# Nanobody side chains at a helical site on phosphoribosyl-ATP pyrophosphatase

This site on phosphoribosyl-ATP pyrophosphatase from a Planctomycetota bacterium poses a problem of mixed chemistry. Its helices present clustered carboxylates alongside methionine, leucine and tyrosine, with basic side chains and a polar loop nearby. A binder must compensate any charge it shields from water while also covering nonpolar surface. All structures and binding outcomes described here are computed, and none is measured.

Target sequence: MRRPGEIFEELERMIVSRRGEPIDRSYTAKLLHAGANKVGGKVVEESGELAMAGVAESDDRVVSECADLLYHTLVLLACRGLPLAAVGAELERRFGTSGLEEKASRGTRATLEVPRE

Starting nanobody: QVQLQESGGGLVQAGGSLKLSCTASGLILIIGVMGWFRQIARKKREFVASINRRSGSTNYLDSVKGRFIISRDDAKNTLYLQMNSLKPEDTAVYYCAARVTSKELTDPDEVEYWGQGTQVTVSS

Modelled complex:
Amino acid sequence: MRRPGEIFEELERMIVSRRGEPIDRSYTAKLLHAGANKVGGKVVEESGELAMAGVAESDDRVVSECADLLYHTLVLLACRGLPLAAVGAELERRFGTSGLEEKASRGTRATLEVPRE
Amino acid sequence: QVQLQESGGGLVQAGGSLKLSCTASGLILIIGVMGWFRQIARKKREFVASINRRSGSTNYLDSVKGRFIISRDDAKNTLYLQMNSLKPEDTAVYYCAARVTSKELTDPDEVEYWGQGTQVTVSS
């Protein structure tokens, strides 16, 4: 069984490989050509479907809608030339600065500056 | 990535049967829906049948409903289209198709992966 991270990296590679491809043969190529505004609309649509599934539908529907949302999110990143790795780096930065370490960091700065929170 | 290869096309008399196969290889885990489209002459590819990979839900073009049966063998990564009671109007190039998302696959513009096509010819 592949790890979720490996599957998302493969999906990203597929999406990026469609850049510049004919739009009549690939939905992903069509989305990339249409651009971030169109793909952003799909992200909003899929997020709404996931939210409704999470409240009132089966586990299978929740998983399916989540996968659909994540696919379109990766396409949106590709429209902006942003790799999935950039999102991972941002999350890693937050984890490396734990909630306690982050508060300690702000407290140290607050001794030198006016506190922000 | 994903590669789709059809087989099973050929020439058959009206009223006869054919079974098409489509073998999928590569990163097939990203596929949400698979199906069959057909192209008659120079017209746009027309939806024939689809199967949701997770739920097993099927959908059919009205004119083939009751005559065509879509199925799959997950162990062989193979999609089938059993075509019964064939009519001359069913003559077309048949394409295996796959979509990444789980949405209903009826619009050829939403297909992500296509096979090469297999000719089905139904003679009177």

Numbering is sequential along each chain, not by an antibody scheme. Each mutant is made from the current lead, the best design so far, which is initially the starting nanobody.

## The charged contacts of CDR3 and CDR2

Computationally, the mutant carrying I30K and K103R binds far less favorably than the current lead. In the lead, binder Ile30 in CDR1 rests on target Met14, and Lys103 in CDR3 forms salt bridges with target Glu46, Glu49, Glu65 and Asp68. The mutant has no reliable pose from which to read new contacts. A charge beside methionine could be costly, as could a broad guanidinium in a cluster suited to lysine's compact ammonium group.

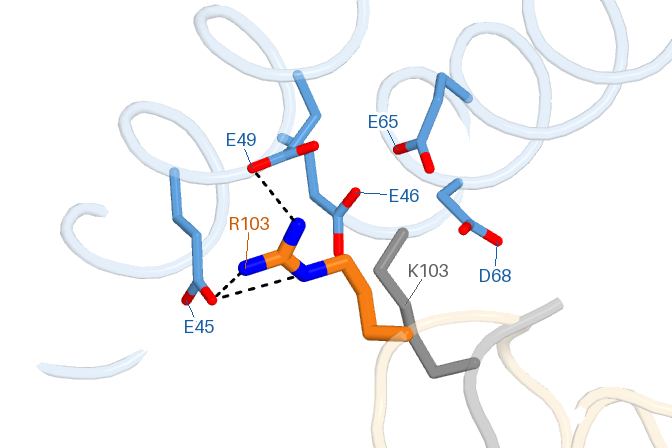
K103R near target Glu46, Glu49, Glu65 and Asp68, with the old side chain in gray, the new one in orange and target residues in blue. In every panel, a dashed line is a polar contact in that particular model; the text counts only contacts that most of the models share.

If K103S with E112Y is tested, it should come out far behind the current lead. Binder Glu112, also in CDR3, pairs with target Arg18, hydrogen-bonds to target Ser26 and Thr28, and lies against target Met14. Tyrosine cannot supply its charge, and serine at 103 cannot neutralize the acidic cluster. Either loss might explain why the model cannot place this binder with confidence.

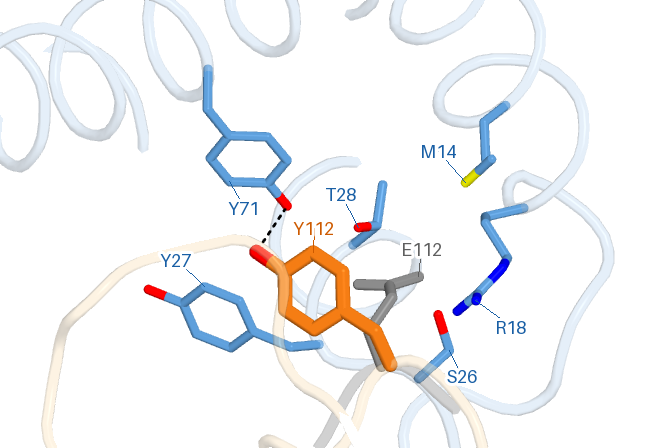
E112Y near target Arg18, Ser26 and Thr28.

Predicted affinity after R54Q is reduced. Binder Arg54 in CDR2 forms a salt bridge with target Asp60 and leans on target Val63. Glutamine is polar but shorter and neutral, and the pose becomes uncertain, suggesting that arginine's charge or reach helps hold this loop.

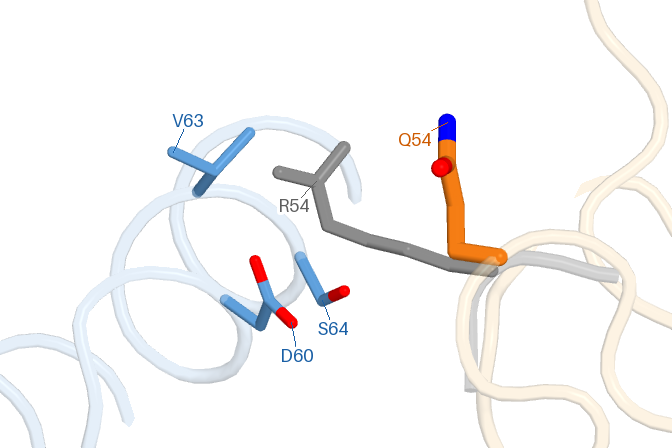
R54Q near target Asp60 and Val63.

The R54E mutant is also computed to bind less favorably than the current lead. It substitutes a carboxylate for the binder's partner to target Asp60, and no dependable pose results. Repulsion is plausible, but neutral glutamine fares similarly, so losing arginine may be explanation enough.

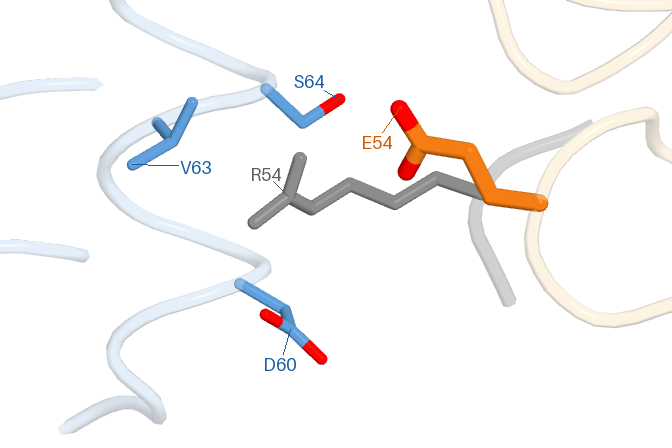
R54E near target Asp60 and Val63.

On testing, L27Y with E112Q should fall far behind the current lead. Binder Leu27 in CDR1 contacts target Glu10, and tyrosine adds bulk there. Glutamine at 112 retains glutamate's shape but cannot form the salt bridge to target Arg18. The binder's placement is unresolved, and this mutant alone cannot apportion the loss.

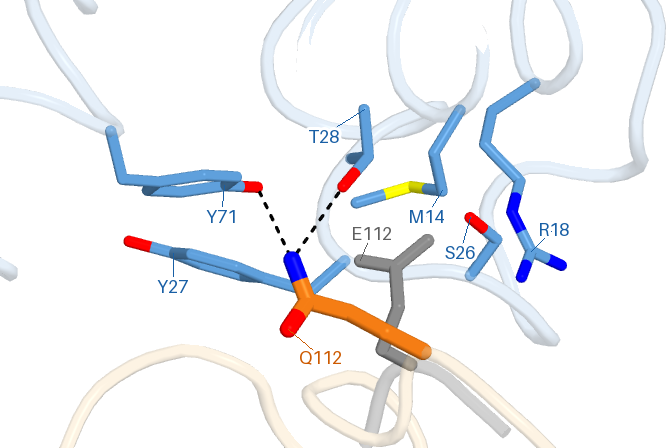
E112Q near target Arg18, Ser26 and Thr28.

Modelled affinity drops sharply after R54K with Y113S. Lysine keeps a positive charge for target Asp60, though with less reach, while serine removes a CDR3 ring that only grazes target Met14 and Arg18. The pose is unreliable, and the paired mutations leave open whether lysine can stand in for arginine.

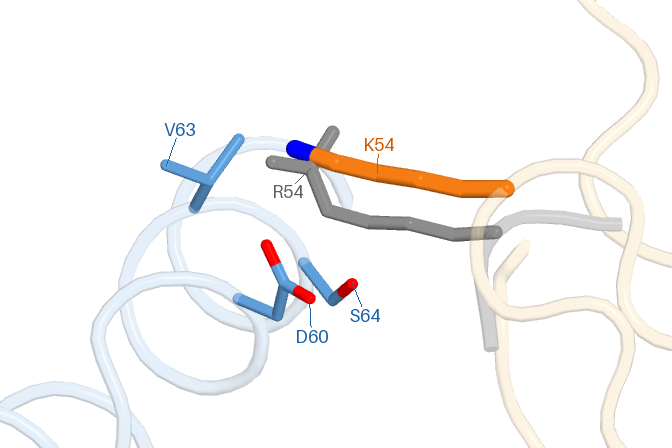
R54K near target Asp60 and Val63.

In the calculation, the binder carrying S102R and E112N compares very unfavorably with the current lead. Binder Ser102 in CDR3 hydrogen-bonds to target Asp68 through both its backbone and its hydroxyl. Arginine offers a complementary charge but may be too large for so close an approach, and asparagine at 112 gives up both charge and length. No convincing complex emerges.

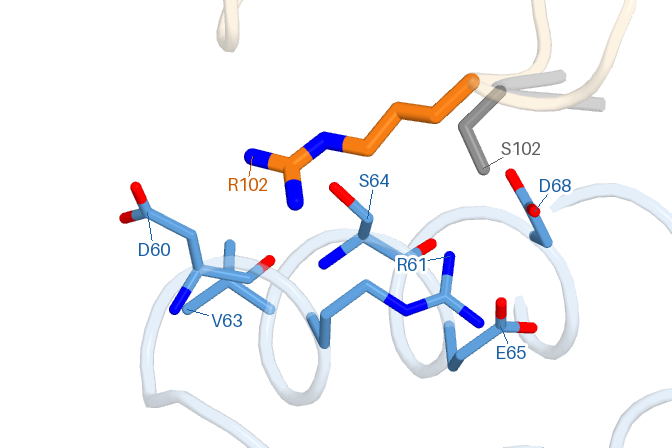
S102R near target Ser64, Glu65 and Asp68, with the mutant laid onto the earlier design's pose.

R54T with R99H is expected to trail the current lead. Threonine is short and uncharged, a poor partner for target Asp60, while histidine replaces a CDR3 arginine in only marginal contact with target Tyr27. The pose is again uncertain. The decline resembles those of the single mutations at binder position 54, so R99H need not contribute.

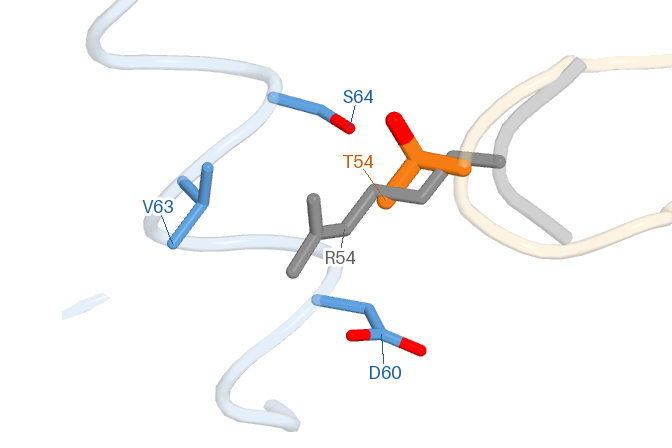
R54T near target Asp60 and Val63.

Predicted affinity after E112Q alone is greatly reduced, and the pose is no longer well defined. The amide is nearly the size of the carboxylate, but it cannot pair ionically with target Arg18 and is a poorer hydrogen-bond acceptor for target Ser26 and Thr28. The charged group therefore appears central, and its loss could account for the earlier results at binder position 112.

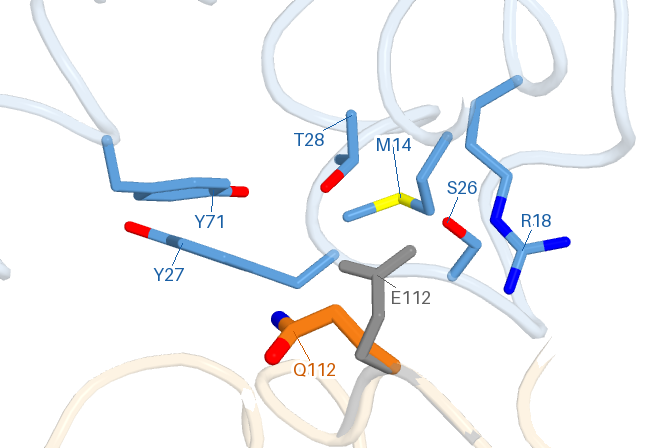
E112Q near target Arg18, Ser26 and Thr28, with the mutant laid onto the earlier design's pose.

## CDR3 along target Tyr71, Tyr27 and Arg18

Computationally, the mutant carrying V100L and V111L binds much less favorably than the current lead. Binder Val100 sits against target Tyr71, and Val111 shares a backbone-to-backbone hydrogen bond with target Tyr27. Leucine is longer and lacks valine's β-branching, so it may crowd the first contact or loosen the backbone at the second. Without a trustworthy pose, these possibilities remain open.

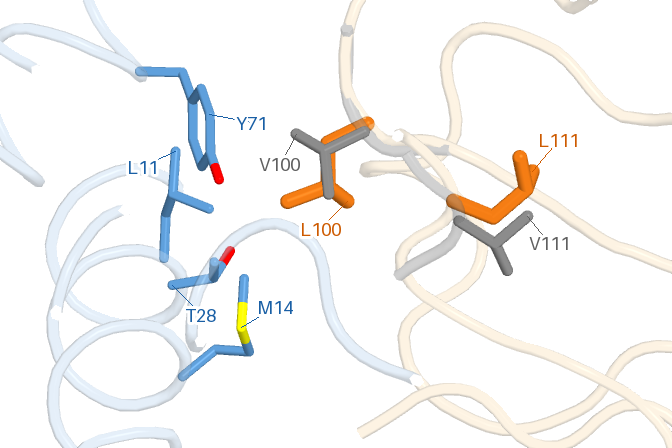
V100L and V111L near target Leu11, Met14, Thr28 and Tyr71.

If Y113V is tested, it should finish behind the current lead. Binder Tyr113 only brushes target Met14 and Arg18, yet with valine the pose becomes doubtful. The contacts do not explain this well, although the ring may support the loop beside binder Glu112.

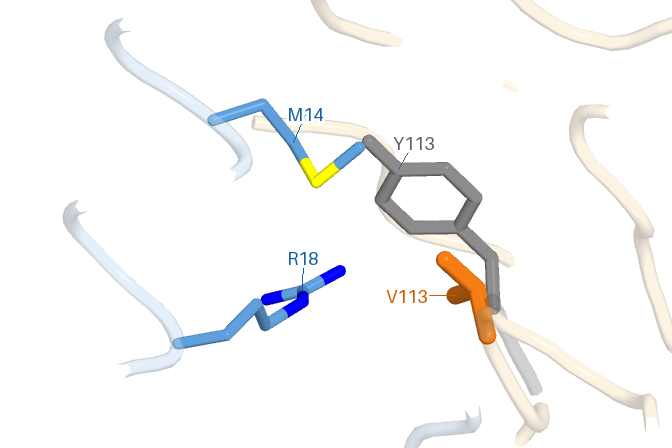
Y113V near target Met14 and Arg18.

Computed affinity falls steeply after V100Y with S102L. Tyrosine brings a large ring to the binder's contact with target Tyr71, and leucine replaces the hydroxyl that bonds to target Asp68 with hydrocarbon. Crowding, or a buried and unpaired carboxylate, could explain the lack of a settled pose.

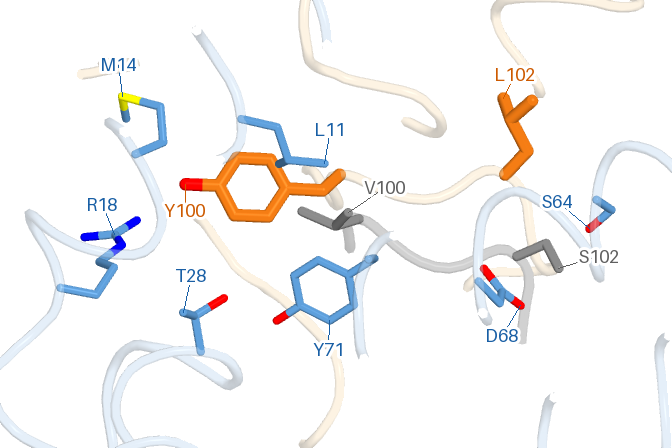
V100Y and S102L near target Met14, Asp68 and Tyr71.

The binder carrying R54Y and S102R is modelled as far less favorable than the current lead. Tyrosine forfeits the salt bridge to target Asp60, and arginine again introduces bulk beside target Asp68. No pose can be assigned confidently. The decline exceeds those of the single mutations at binder position 54, which points tentatively to an added cost at 102.

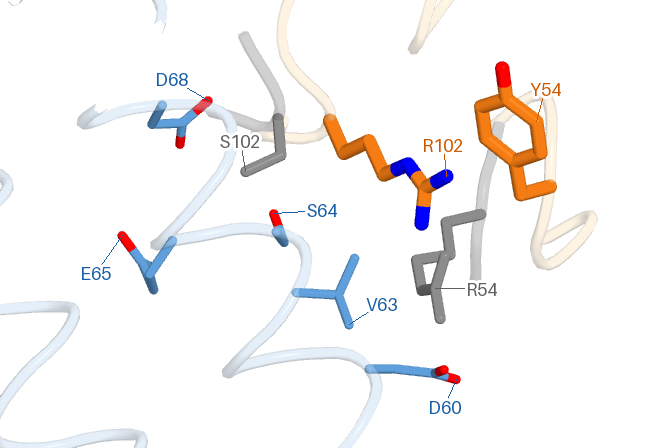
R54Y and S102R near target Asp60, Val63 and Asp68.

## CDR1 at the N-terminal helix, and contacts across the other loops

If L27T with L29H is tested, it should come out ahead of the current lead. Binder Thr27 gives up leucine's contact with target Glu10. His29, replacing a leucine with no consistent target contact, lies against that glutamate and hydrogen-bonds to target Arg2. Elsewhere, binder Tyr113 settles onto target Arg18, while binder Ser102 loses its hydrogen bonds to target Asp68. Polar side chains plausibly suit this charged edge better than leucines, though neither mutation is assessed alone. This mutant becomes the current lead.

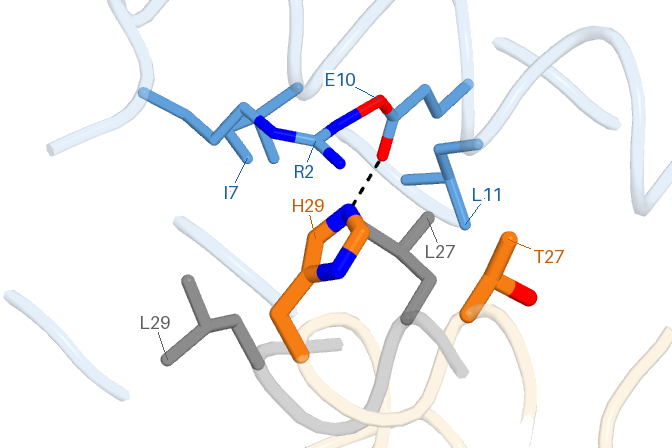
L27T and L29H near target Arg2, Ile7, Glu10 and Leu11.

Predicted affinity after R54K with E112N is much reduced. The binder's salt bridge to target Asp60 would now depend on lysine, and asparagine cannot form the one to target Arg18. The pose is indeterminate, as with every other replacement of Glu112, so little can be inferred about the lysine.

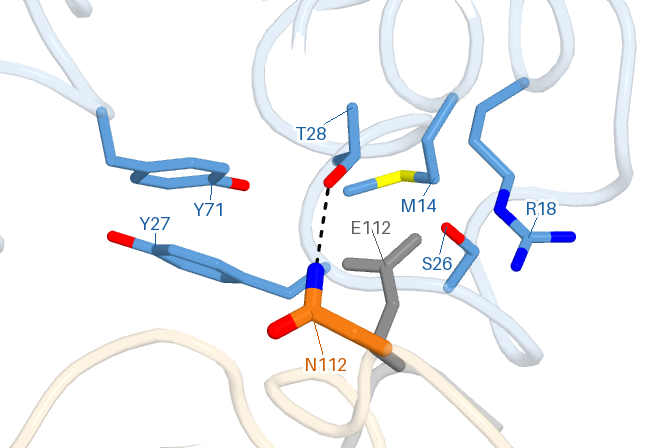
E112N near target Arg18, Ser26 and Thr28.

Computationally, the mutant carrying I30L and D109E binds more favorably than the current lead. Binder Leu30 retains isoleucine's contact with target Met14 and also reaches target Glu10. In CDR3, Glu109 keeps the salt bridge that Asp109 makes with target Lys30 in the lead, though not its backbone hydrogen bond. Both mutations preserve chemical character while adjusting shape, and either may improve the fit. Both are carried forward.

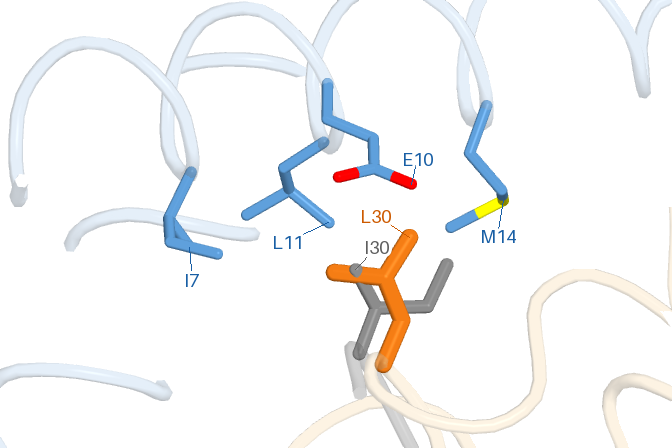
I30L near target Ile7, Glu10, Leu11 and Met14.

G32A should likewise place ahead of the current lead. Neither glycine nor alanine at this CDR1 position makes lasting contact with the target, but the mutant regains a hydrogen bond from binder Ser102 to target Asp68. The benefit is presumably indirect, perhaps because alanine restricts the backbone or supports the neighboring loop. The mutation joins the lead.

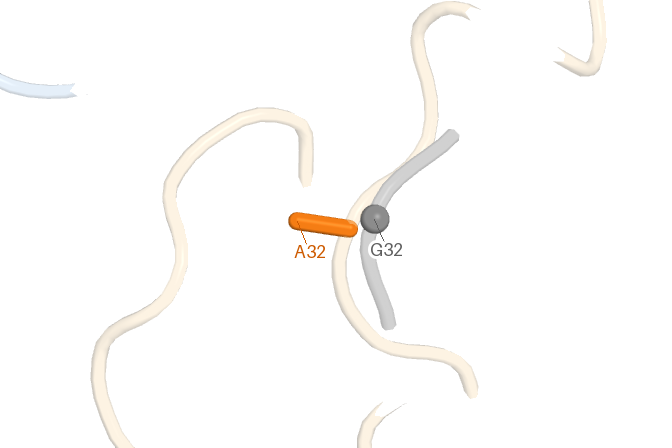
G32A, with no target residue close enough to be drawn.

Modelled affinity after S102G with Y113I is greatly reduced. Binder Gly102 keeps only the backbone hydrogen bond to target Asp68, and Ile113 scarcely reaches target Arg18, on which tyrosine rests. Binder Lys103 loses its salt bridge to target Glu46 and approaches the like charge of target Arg61. In CDR1, His29 shifts from target Glu10 to Ile7, and Leu30 leaves target Met14. These scattered changes suggest that the binder seats differently, although neither mutation can be singled out.

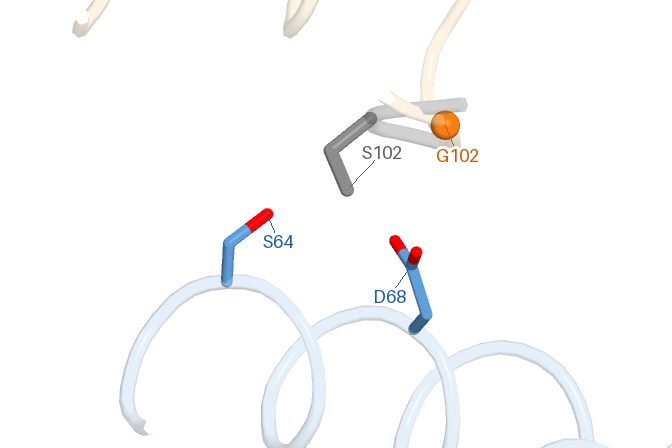
S102G near target Ser64 and Asp68.

## The complete interface

The best design carries L27T, L29H, I30L, G32A and D109E. It has a confidently modelled interface and is predicted to bind far better than the starting nanobody.

Final nanobody: QVQLQESGGGLVQAGGSLKLSCTASGTIHLIAVMGWFRQIARKKREFVASINRRSGSTNYLDSVKGRFIISRDDAKNTLYLQMNSLKPEDTAVYYCAARVTSKELTDPEEVEYWGQGTQVTVSS

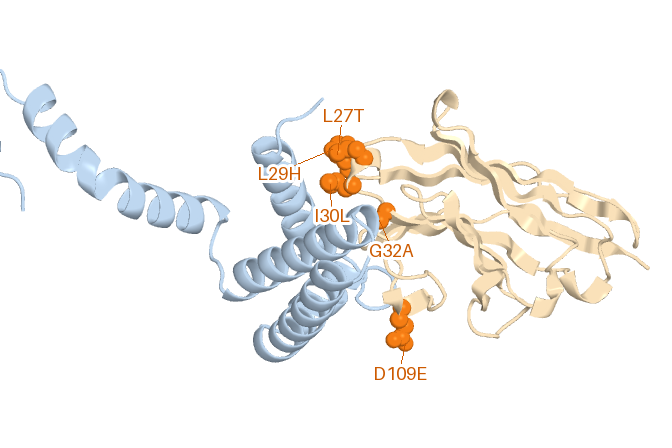
The whole final complex, with the target in pale blue, the binder in pale orange and side chains that differ from the start as orange spheres.

The predictions favor a binder that matches the site's charges closely. The clearest requirements are glutamate at binder position 112 for target Arg18, Ser26 and Thr28, and arginine at 54 for target Asp60. Binder Lys103 in the acidic cluster, Ser102 beside target Asp68, and the compact Val100 and Val111 are also worth retaining, though they are changed only in combination. Tyrosine is preferred at binder position 113, over target Arg18, and an acidic residue at 109 pairs with target Lys30.

In the binder's CDR1, the models favor polar residues at 27 and 29 near target Arg2 and Glu10, leucine at 30 against target Leu11 and Met14, and alanine rather than glycine at 32. They argue against neutralizing Glu112, removing the positive charge at 54 or replacing the ring at 113 and, less conclusively, against adding bulk at 100 or 102.